The surface this nanobody covers on NrdH-redoxin, from Actinomycetes, centres on a short, partly hydrophobic strand. Around it lie loops rich in asparagine and aspartate, along with parts of several helices.

Target sequence: MTRVTSWLSPWQGGRSLRLEEVLAMPESEREVVIYWRPGCGYCLQLRTSLGALGEQAQWINIWQDDAAAAFVRSVNDGNETVPTVVMDGIPHTNPDPDTVRERLEAVA

Starting nanobody sequence: QVQLQESGGGLVQPGGSLRLSCAASGFTVSDRHMYWVRQAPEKGLEWVSTIGRSSGTTYYKESVKGRFTVSRDNAKNTLYLQMNSLKPEDAAQYYCATLKYKGGRAYGVYRGQGTQVTVSS

Here is the predicted structure of the unmutated complex.
């Protein structure tokens, strides 16, 4: 069955969850959480590199969620540096896309 | 060789206190963002706190704010987590961690063996 999602790209107005909503999910559904914002070049590179696998991650637009922006600042010395990807409880600032892909593949 | 070794875990009553230590070698703790993460039985790893590399600014998960304090002693190259007012939900294996970097990008994690914190009534 081909899955259709309203936000294959975080740039095209697909629904972005709030941090509060993500934290309410079962842990198995939030093993990879990607903090991003519109206009972020590295965020686009990450999204492009992940392709369809990126749909298994939870994407949080920090420009739409003050708590998410505060979290990103808390792990980046006060800067809103994105993408920031939380995997295994550890924030990865601007990680190599291959590292994120490998982790998403291990979810399956 | 980067190594991290946690210690200071143990059994404590609700409301009690513990101080965890993370002895680091192979790098300088003040040159890196350092993290505490924890894993409760049958749960995934969960972020607890961060201490920033430059400013030493500290950040905490909401449920531990006001009870936990992360700090470092640069002379001993050691990270600490002071845990006060412990609750049963704080029971977990606690790990300190930092990122591996290559070309300015994170590609992996250094993490210790962990230390067990048990909270029982």
């Amino acid at each position: 069955m081909t899955r259709v999602t309203s936000w294959l790209s975080p740039w095209q107005g697909g629904r972005s969850l709030r941090l509060e909503e993500v934290l309410a999910m079962p842990e198995s559904e939030r093993e990879v959480v990607i903090y991003w914002r519109p206009g972020c070049g590295y965020c686009l590179q990450l999204r492009t590199s992940l392709g369809a696998l990126g749909e298994q991650a939870q994407w949080i637009n920090i420009w739409q969620d003050d708590a998410a922006a505060a979290f990103v600042r808390s792990v980046n010395d006060g800067n809103e540096t994105v993408p920031t990807v939380v995997m295994d409880g550890i924030p990865h600032t601007n990680p190599d896309p291959d590292t994120v892909r490998e982790r998403l593949e291990a979810v399956a | 060789q980067v190594q991290l070794q946690e210690s200071g875990g143990g059994l404590v009553q609700p409301g009690g206190s513990l101080r965890l230590s993370c002895a680091a070698s192979g790098f300088t703790v003040s040159d890196r963002h350092m993290y505490w993460v924890r894993q409760a039985p049958e749960k995934g790893l969960e972020w607890v706190s961060t201490i920033g590399r430059s400013s030493g600014t500290t950040y905490y998960k909401e449920s531990v704010k006001g009870r936990f304090t992360v700090s470092r002693d640069n002379a001993k190259n050691t990270l600490y987590l002071q845990m006060n007012s412990l609750k049963p939900e704080d029971a977990a294996q606690y790990y300190c961690a930092t990122l591996k970097y290559k070309g300015g990008r994170a590609y992996g994690v250094y993490r210790g063996q962990g230390t067990q914190v048990t909270v029982s009534s």

All structures and binding outcomes here are computed predictions, not measurements. Residues are numbered sequentially along each chain, without an antibody numbering scheme.

At the start, the binder's CDR3 loop lies across the target's I90 and H92 and the following loop, N94 to D96. CDR1 and CDR2 approach the target's S74 to D77 stretch, while framework residues reach its E27, F71 and D88.

## A106L+Y107V

Does A106L+Y107V damage the interface? Yes, binding is predicted to suffer. In CDR3, A106 rests against the target's H92 and P95 and shares a backbone hydrogen bond with D96, while the backbone of Y107 bonds to the target's T99. The variant cannot be placed reliably. Leucine may crowd the alanine's site, though either substitution could be responsible.

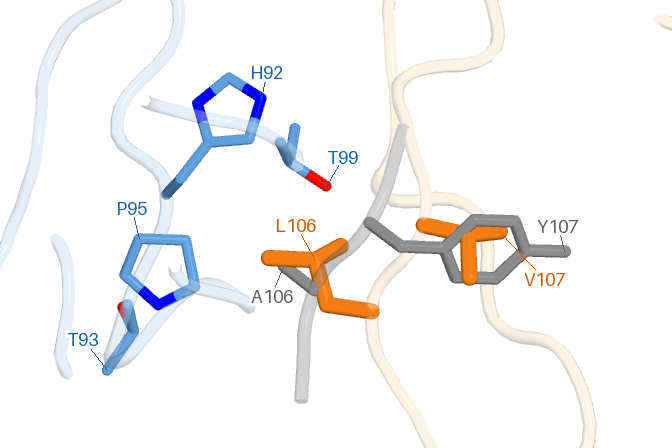
A106L+Y107V laid onto the earlier pose, with old side chains gray, new ones orange and the target's H92, T93, P95 and T99 blue. The close-ups each come from a single predicted structure, whose polar contacts are dashed; the discussion ignores those that don't recur across predictions.

## A106S+G108L

Would A106S+G108L compromise the binder's hold? Yes, the predicted hold is weaker than the start's. Serine adds a polar group where A106 meets the target's H92 and P95, and leucine replaces a glycine that only grazes H92. Losing glycine's flexibility could distort CDR3, but there is no dependable structure to check.

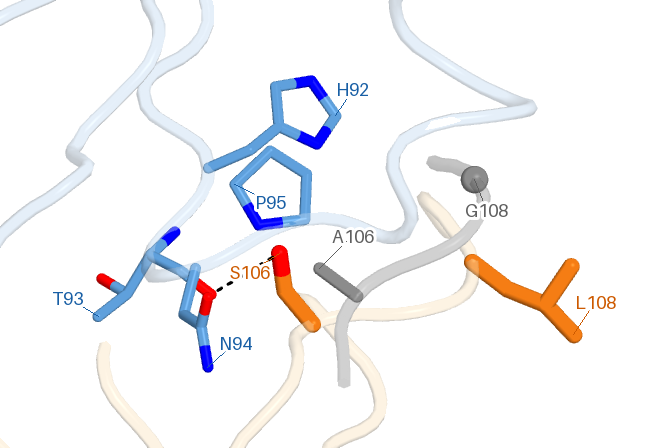
A106S+G108L beside the target's H92 to P95.

## S54G+S55M

Does S54G+S55M outperform the starting design? No, it is predicted to underperform. Both CDR2 serines sit at the fringe of the target's D77, and the substitutions remove hydroxyl groups near that acid. No clear binding arrangement emerges, and such faint original contacts do not explain the loss.

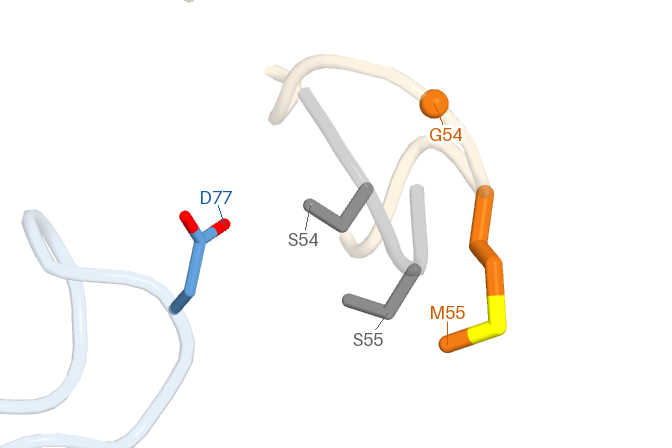
S54G+S55M near the target's D77.

## Y59I+R105L

Does Y59I+R105L leave binding better or worse? Worse, by prediction. Y59 in CDR2 leans on the target's S74. R105 in CDR3 lies against the target's Y42 and P95 and hydrogen-bonds to Q45, N94 and the loop backbone. Leucine's side chain cannot make those bonds, which may be why the variant finds no convincing position, although the tyrosine is lost too.

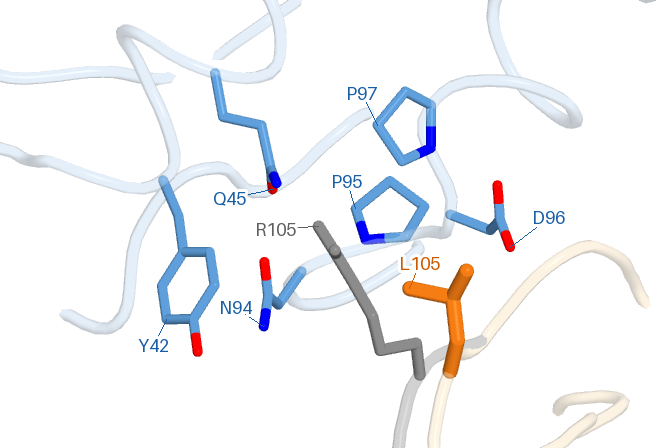
R105L laid onto the earlier pose, among the target's Y42, Q45 and N94 to P97.

## H33R+A106M

Is H33R+A106M predicted to bind more strongly? No, it appears to bind more weakly. H33 in CDR1 touches the target's N76 and D77, so arginine might seem a good partner for the acid. Yet the complex becomes uncertain. Both new side chains are long, and either may overfill its site.

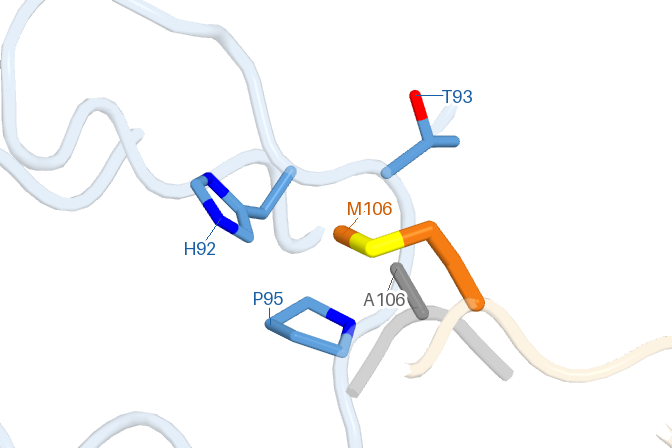
A106M beside the target's H92, T93 and P95.

## Y35K+G52S

Is Y35K+G52S a stronger binder than the start? No, the two are predicted to be about equivalent. In CDR1, lysine keeps the tyrosine's contact with the target's P91 but loses I90. In CDR2, serine turns a marginal contact with the target's D77 into a hydrogen bond. Gains and losses may cancel, and the start remains the best design so far.

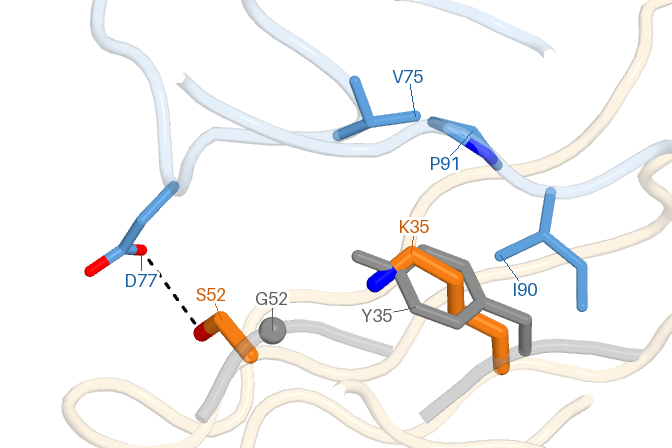
Y35K+G52S with the target's V75, D77, I90 and P91.

## H33N+S54N

Does H33N+S54N harm the interface? No, predicted binding improves greatly. N33 only skims the target's N76 and D77, where histidine pressed against them, while N54 hydrogen-bonds to D77 through both side chain and backbone. The binder's Y35 and T50 also gain bonds to the target's backbone at V75 and S74, respectively, though some packing on I90 and P91 goes.

The neutral amides may let this side of the binder settle into a better polar fit, but their effects cannot be separated. Both carry forward.

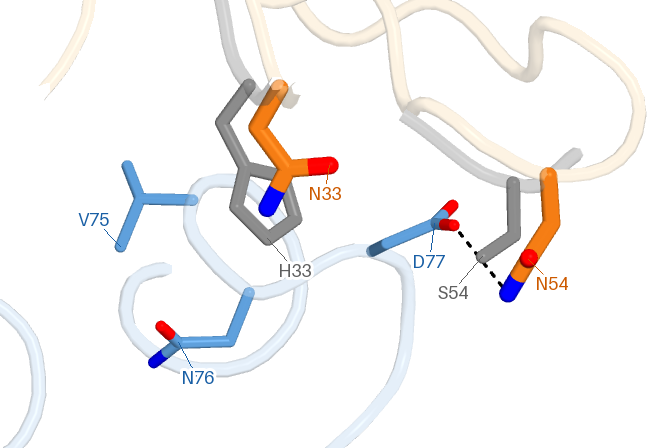
H33N+S54N beside the target's V75, N76 and D77.

## T50L+R105F

Would T50L+R105F loosen the hold of the best design so far? Yes, it is expected to weaken sharply, and the binder has no reliable placement. Leucine lacks the hydroxyl with which T50, in CDR2, bonds to the target's S74 backbone. Phenylalanine could in principle pack against the target's Y42, but cannot replace arginine's bonds to Q45, N94 and P95.

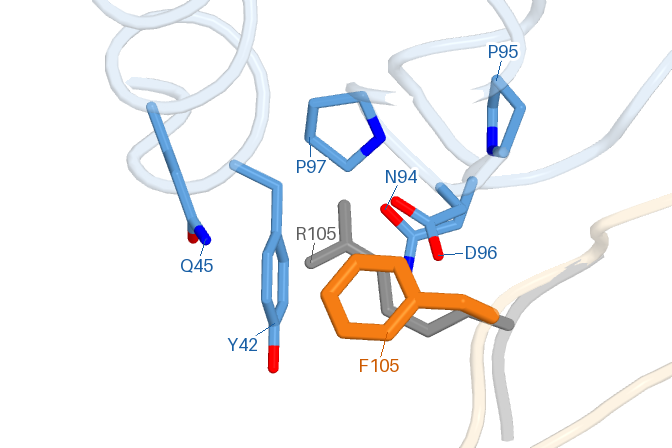
R105F among the target's Y42, Q45 and N94 to P97.

## G52A+R105H

Does G52A+R105H outperform the best design so far? No, its predicted binding falls far short. Alanine adds a methyl group near the target's D77. Histidine can form hydrogen bonds, but is probably too short to span the target's Q45 and N94 loop as arginine does. Without a trustworthy model of the complex, that remains an inference.

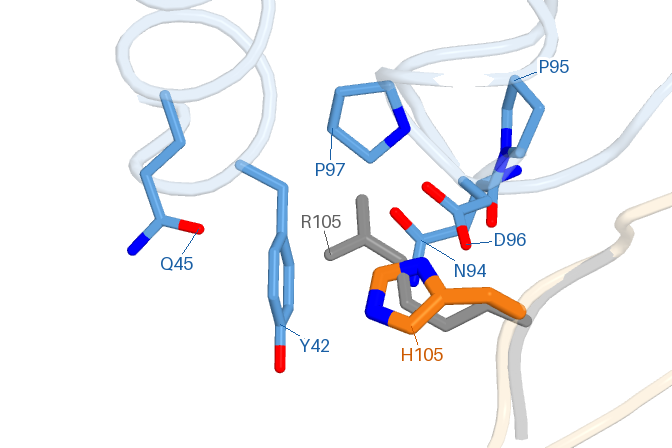
R105H with the target's Y42, Q45 and N94 to P97.

## L99D+V109H

Is binding better or worse with L99D+V109H? Much worse, the prediction says, with no settled position for the binder. In CDR3, L99 and V109 both lie against the target's H92, and V109 also covers I90. A charged aspartate and a polar histidine ring probably suit this patch poorly, since burying such groups costs them their bonds to water.

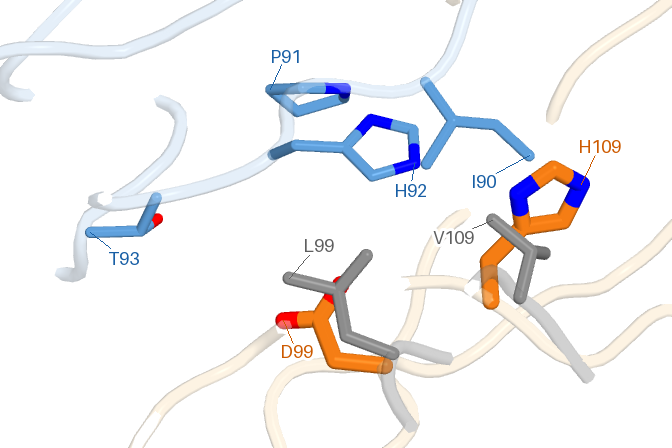
L99D+V109H laid onto the earlier pose, over the target's I90 to T93.

## L99M+A106S

Is L99M+A106S predicted to bind more tightly? No, it looks far weaker. Locally, contacts grow: M99 reaches the target's P91 as well as H92, and S106 adds hydrogen bonds to H92 and the T93 backbone. Elsewhere, however, the binder's N54 and Y59 lose bonds to the target's D77, and R105 loses packing against P95. The local gains may come at the price of shifting the whole binder.

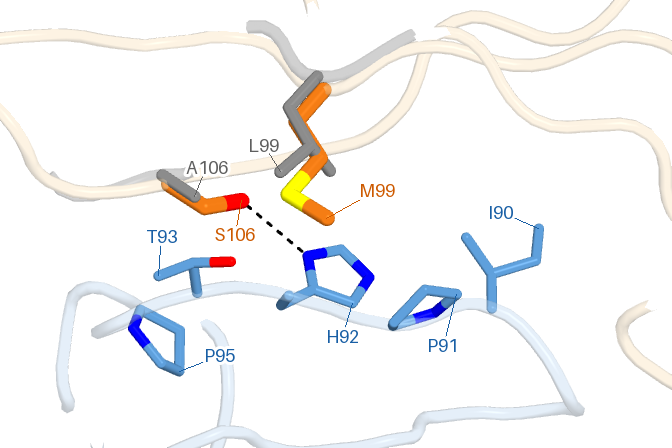
L99M+A106S against the target's I90 to T93 and P95.

## N33S+Y107R

Does N33S+Y107R damage the interface? Yes, modelled binding suffers badly. R107 forms a salt bridge with the target's D96, in place of Y107's backbone bond to T99, while S33 stays peripheral. Again the binder's N54 and Y59 lose bonds to the target's D77, and V109 leaves H92. The new charge pair seems unable to offset these losses.

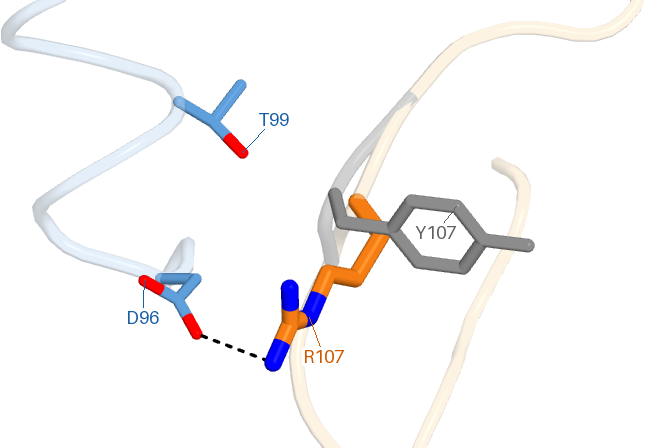
Y107R near the target's D96 and T99.

## Y35L+N54H

Would Y35L+N54H compromise the hold? Unlikely; it is predicted to tighten. L35 still meets the target's P91 but gives up tyrosine's contacts with V75, and H54 loses asparagine's bonds to D77. Meanwhile, the binder's framework L45 gains contact with the target's I90. A compact hydrophobe at 35 may seat the strand better, though the contacts do not fully explain the gain. Both substitutions join the best design so far.

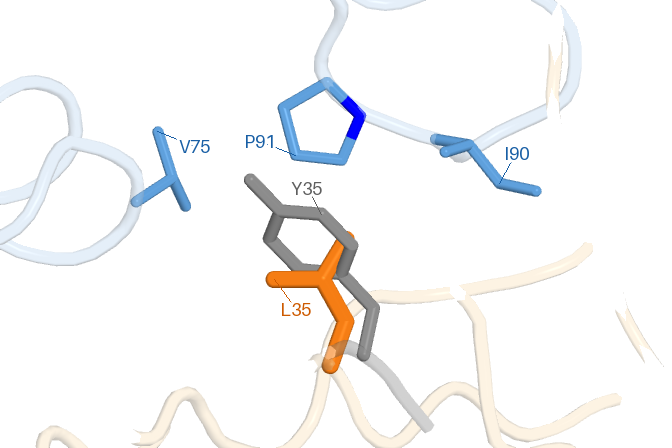
Y35L beside the target's V75, I90 and P91.

## T50H+T57N

Does T50H+T57N outdo the best design so far? No, it is predicted to bind much less well. H50 keeps the bond to the target's S74 backbone and adds contact with V75, while N57 in CDR2, like threonine, hardly reaches D77. The binder's W47 gains the target's P91, and Y59 loses packing on G78. Histidine's bulk may disturb the fit, but these modest shifts leave the large drop unexplained.

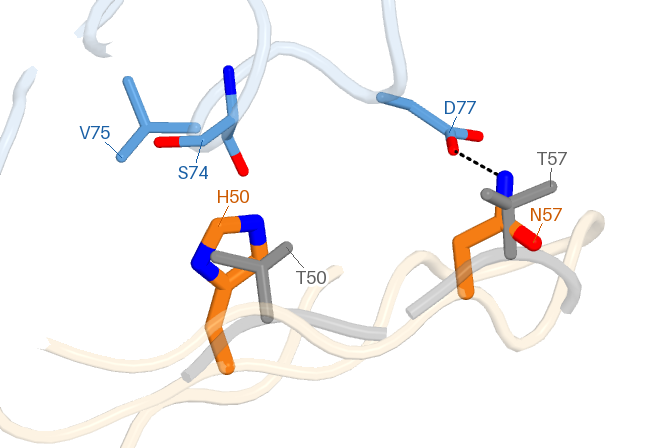
T50H+T57N with the target's S74, V75 and D77.

## N33M+G108H

Does N33M+G108H leave binding better or worse? Far worse, as computed. N33 sits lightly by the target's V75 to D77, and G108 by its H92. The variant yields no credible arrangement, which suggests that a light contact need not mean room for a larger side chain.

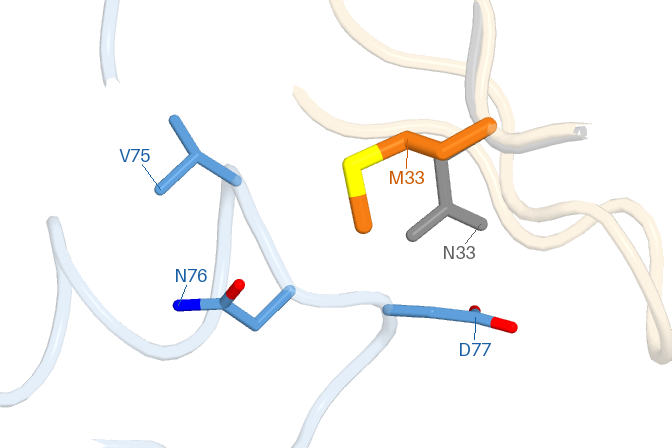
N33M laid onto the earlier pose, near the target's V75, N76 and D77.

## S55H+T57N

Is S55H+T57N predicted to bind more strongly? Yes, it appears stronger, and both substitutions are kept. H55 gives up serine's hydrogen bond to the target's D77 and makes no lasting contact, while N57 remains at the edge of D77, so the contacts do not explain the improvement. Because T57N also accompanies T50H in a much weaker design, T50H is the likelier cause of that loss.

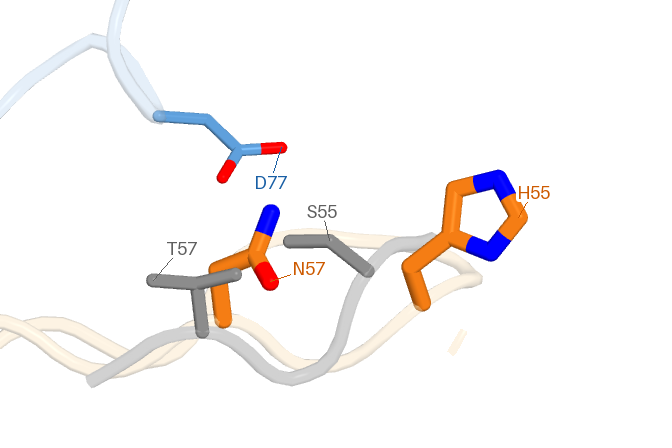
S55H+T57N near the target's D77.

## What the target wants

The best design overall is H33N+Y35L+S54H+S55H+T57N relative to the start, and it is predicted to bind far better, with a confidently modelled interface.

Final sequence: QVQLQESGGGLVQPGGSLRLSCAASGFTVSDRNMLWVRQAPEKGLEWVSTIGRHHGNTYYKESVKGRFTVSRDNAKNTLYLQMNSLKPEDAAQYYCATLKYKGGRAYGVYRGQGTQVTVSS

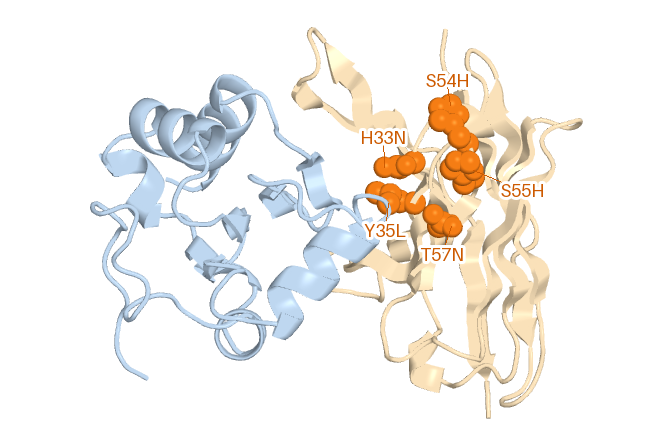
The final complex, with the target pale blue, the binder pale orange and side chains that differ from the start as orange spheres.

In CDR3, the predictions favor arginine at 105 to bond with the target's Q45 and the N94 and P95 backbone. They also favor alanine at 106, where the two backbones pair, and hydrophobic L99 and V109 over the target's strand. The binder's L35, L45 and W47 extend the packing to the target's P91, I90 and F71.

In CDR2, T50 and Y59 supply hydrogen bonds to the target's S74 and to D77 and G78, which suggests keeping a small hydroxyl side chain at 50 and tyrosine at 59. The predicted gains all come from CDR1 and CDR2, with leucine at 35 and asparagine or histidine on the rim near the target's D77.

Since substitutions come in pairs, advice on single positions is tentative. Still, the predictions argue against replacing R105, enlarging positions 50, 106 or 108, placing long side chains at 33, or making 99 and 109 polar. They also disfavor designs that gain a contact in CDR3 while losing Y59's bond to the target's D77.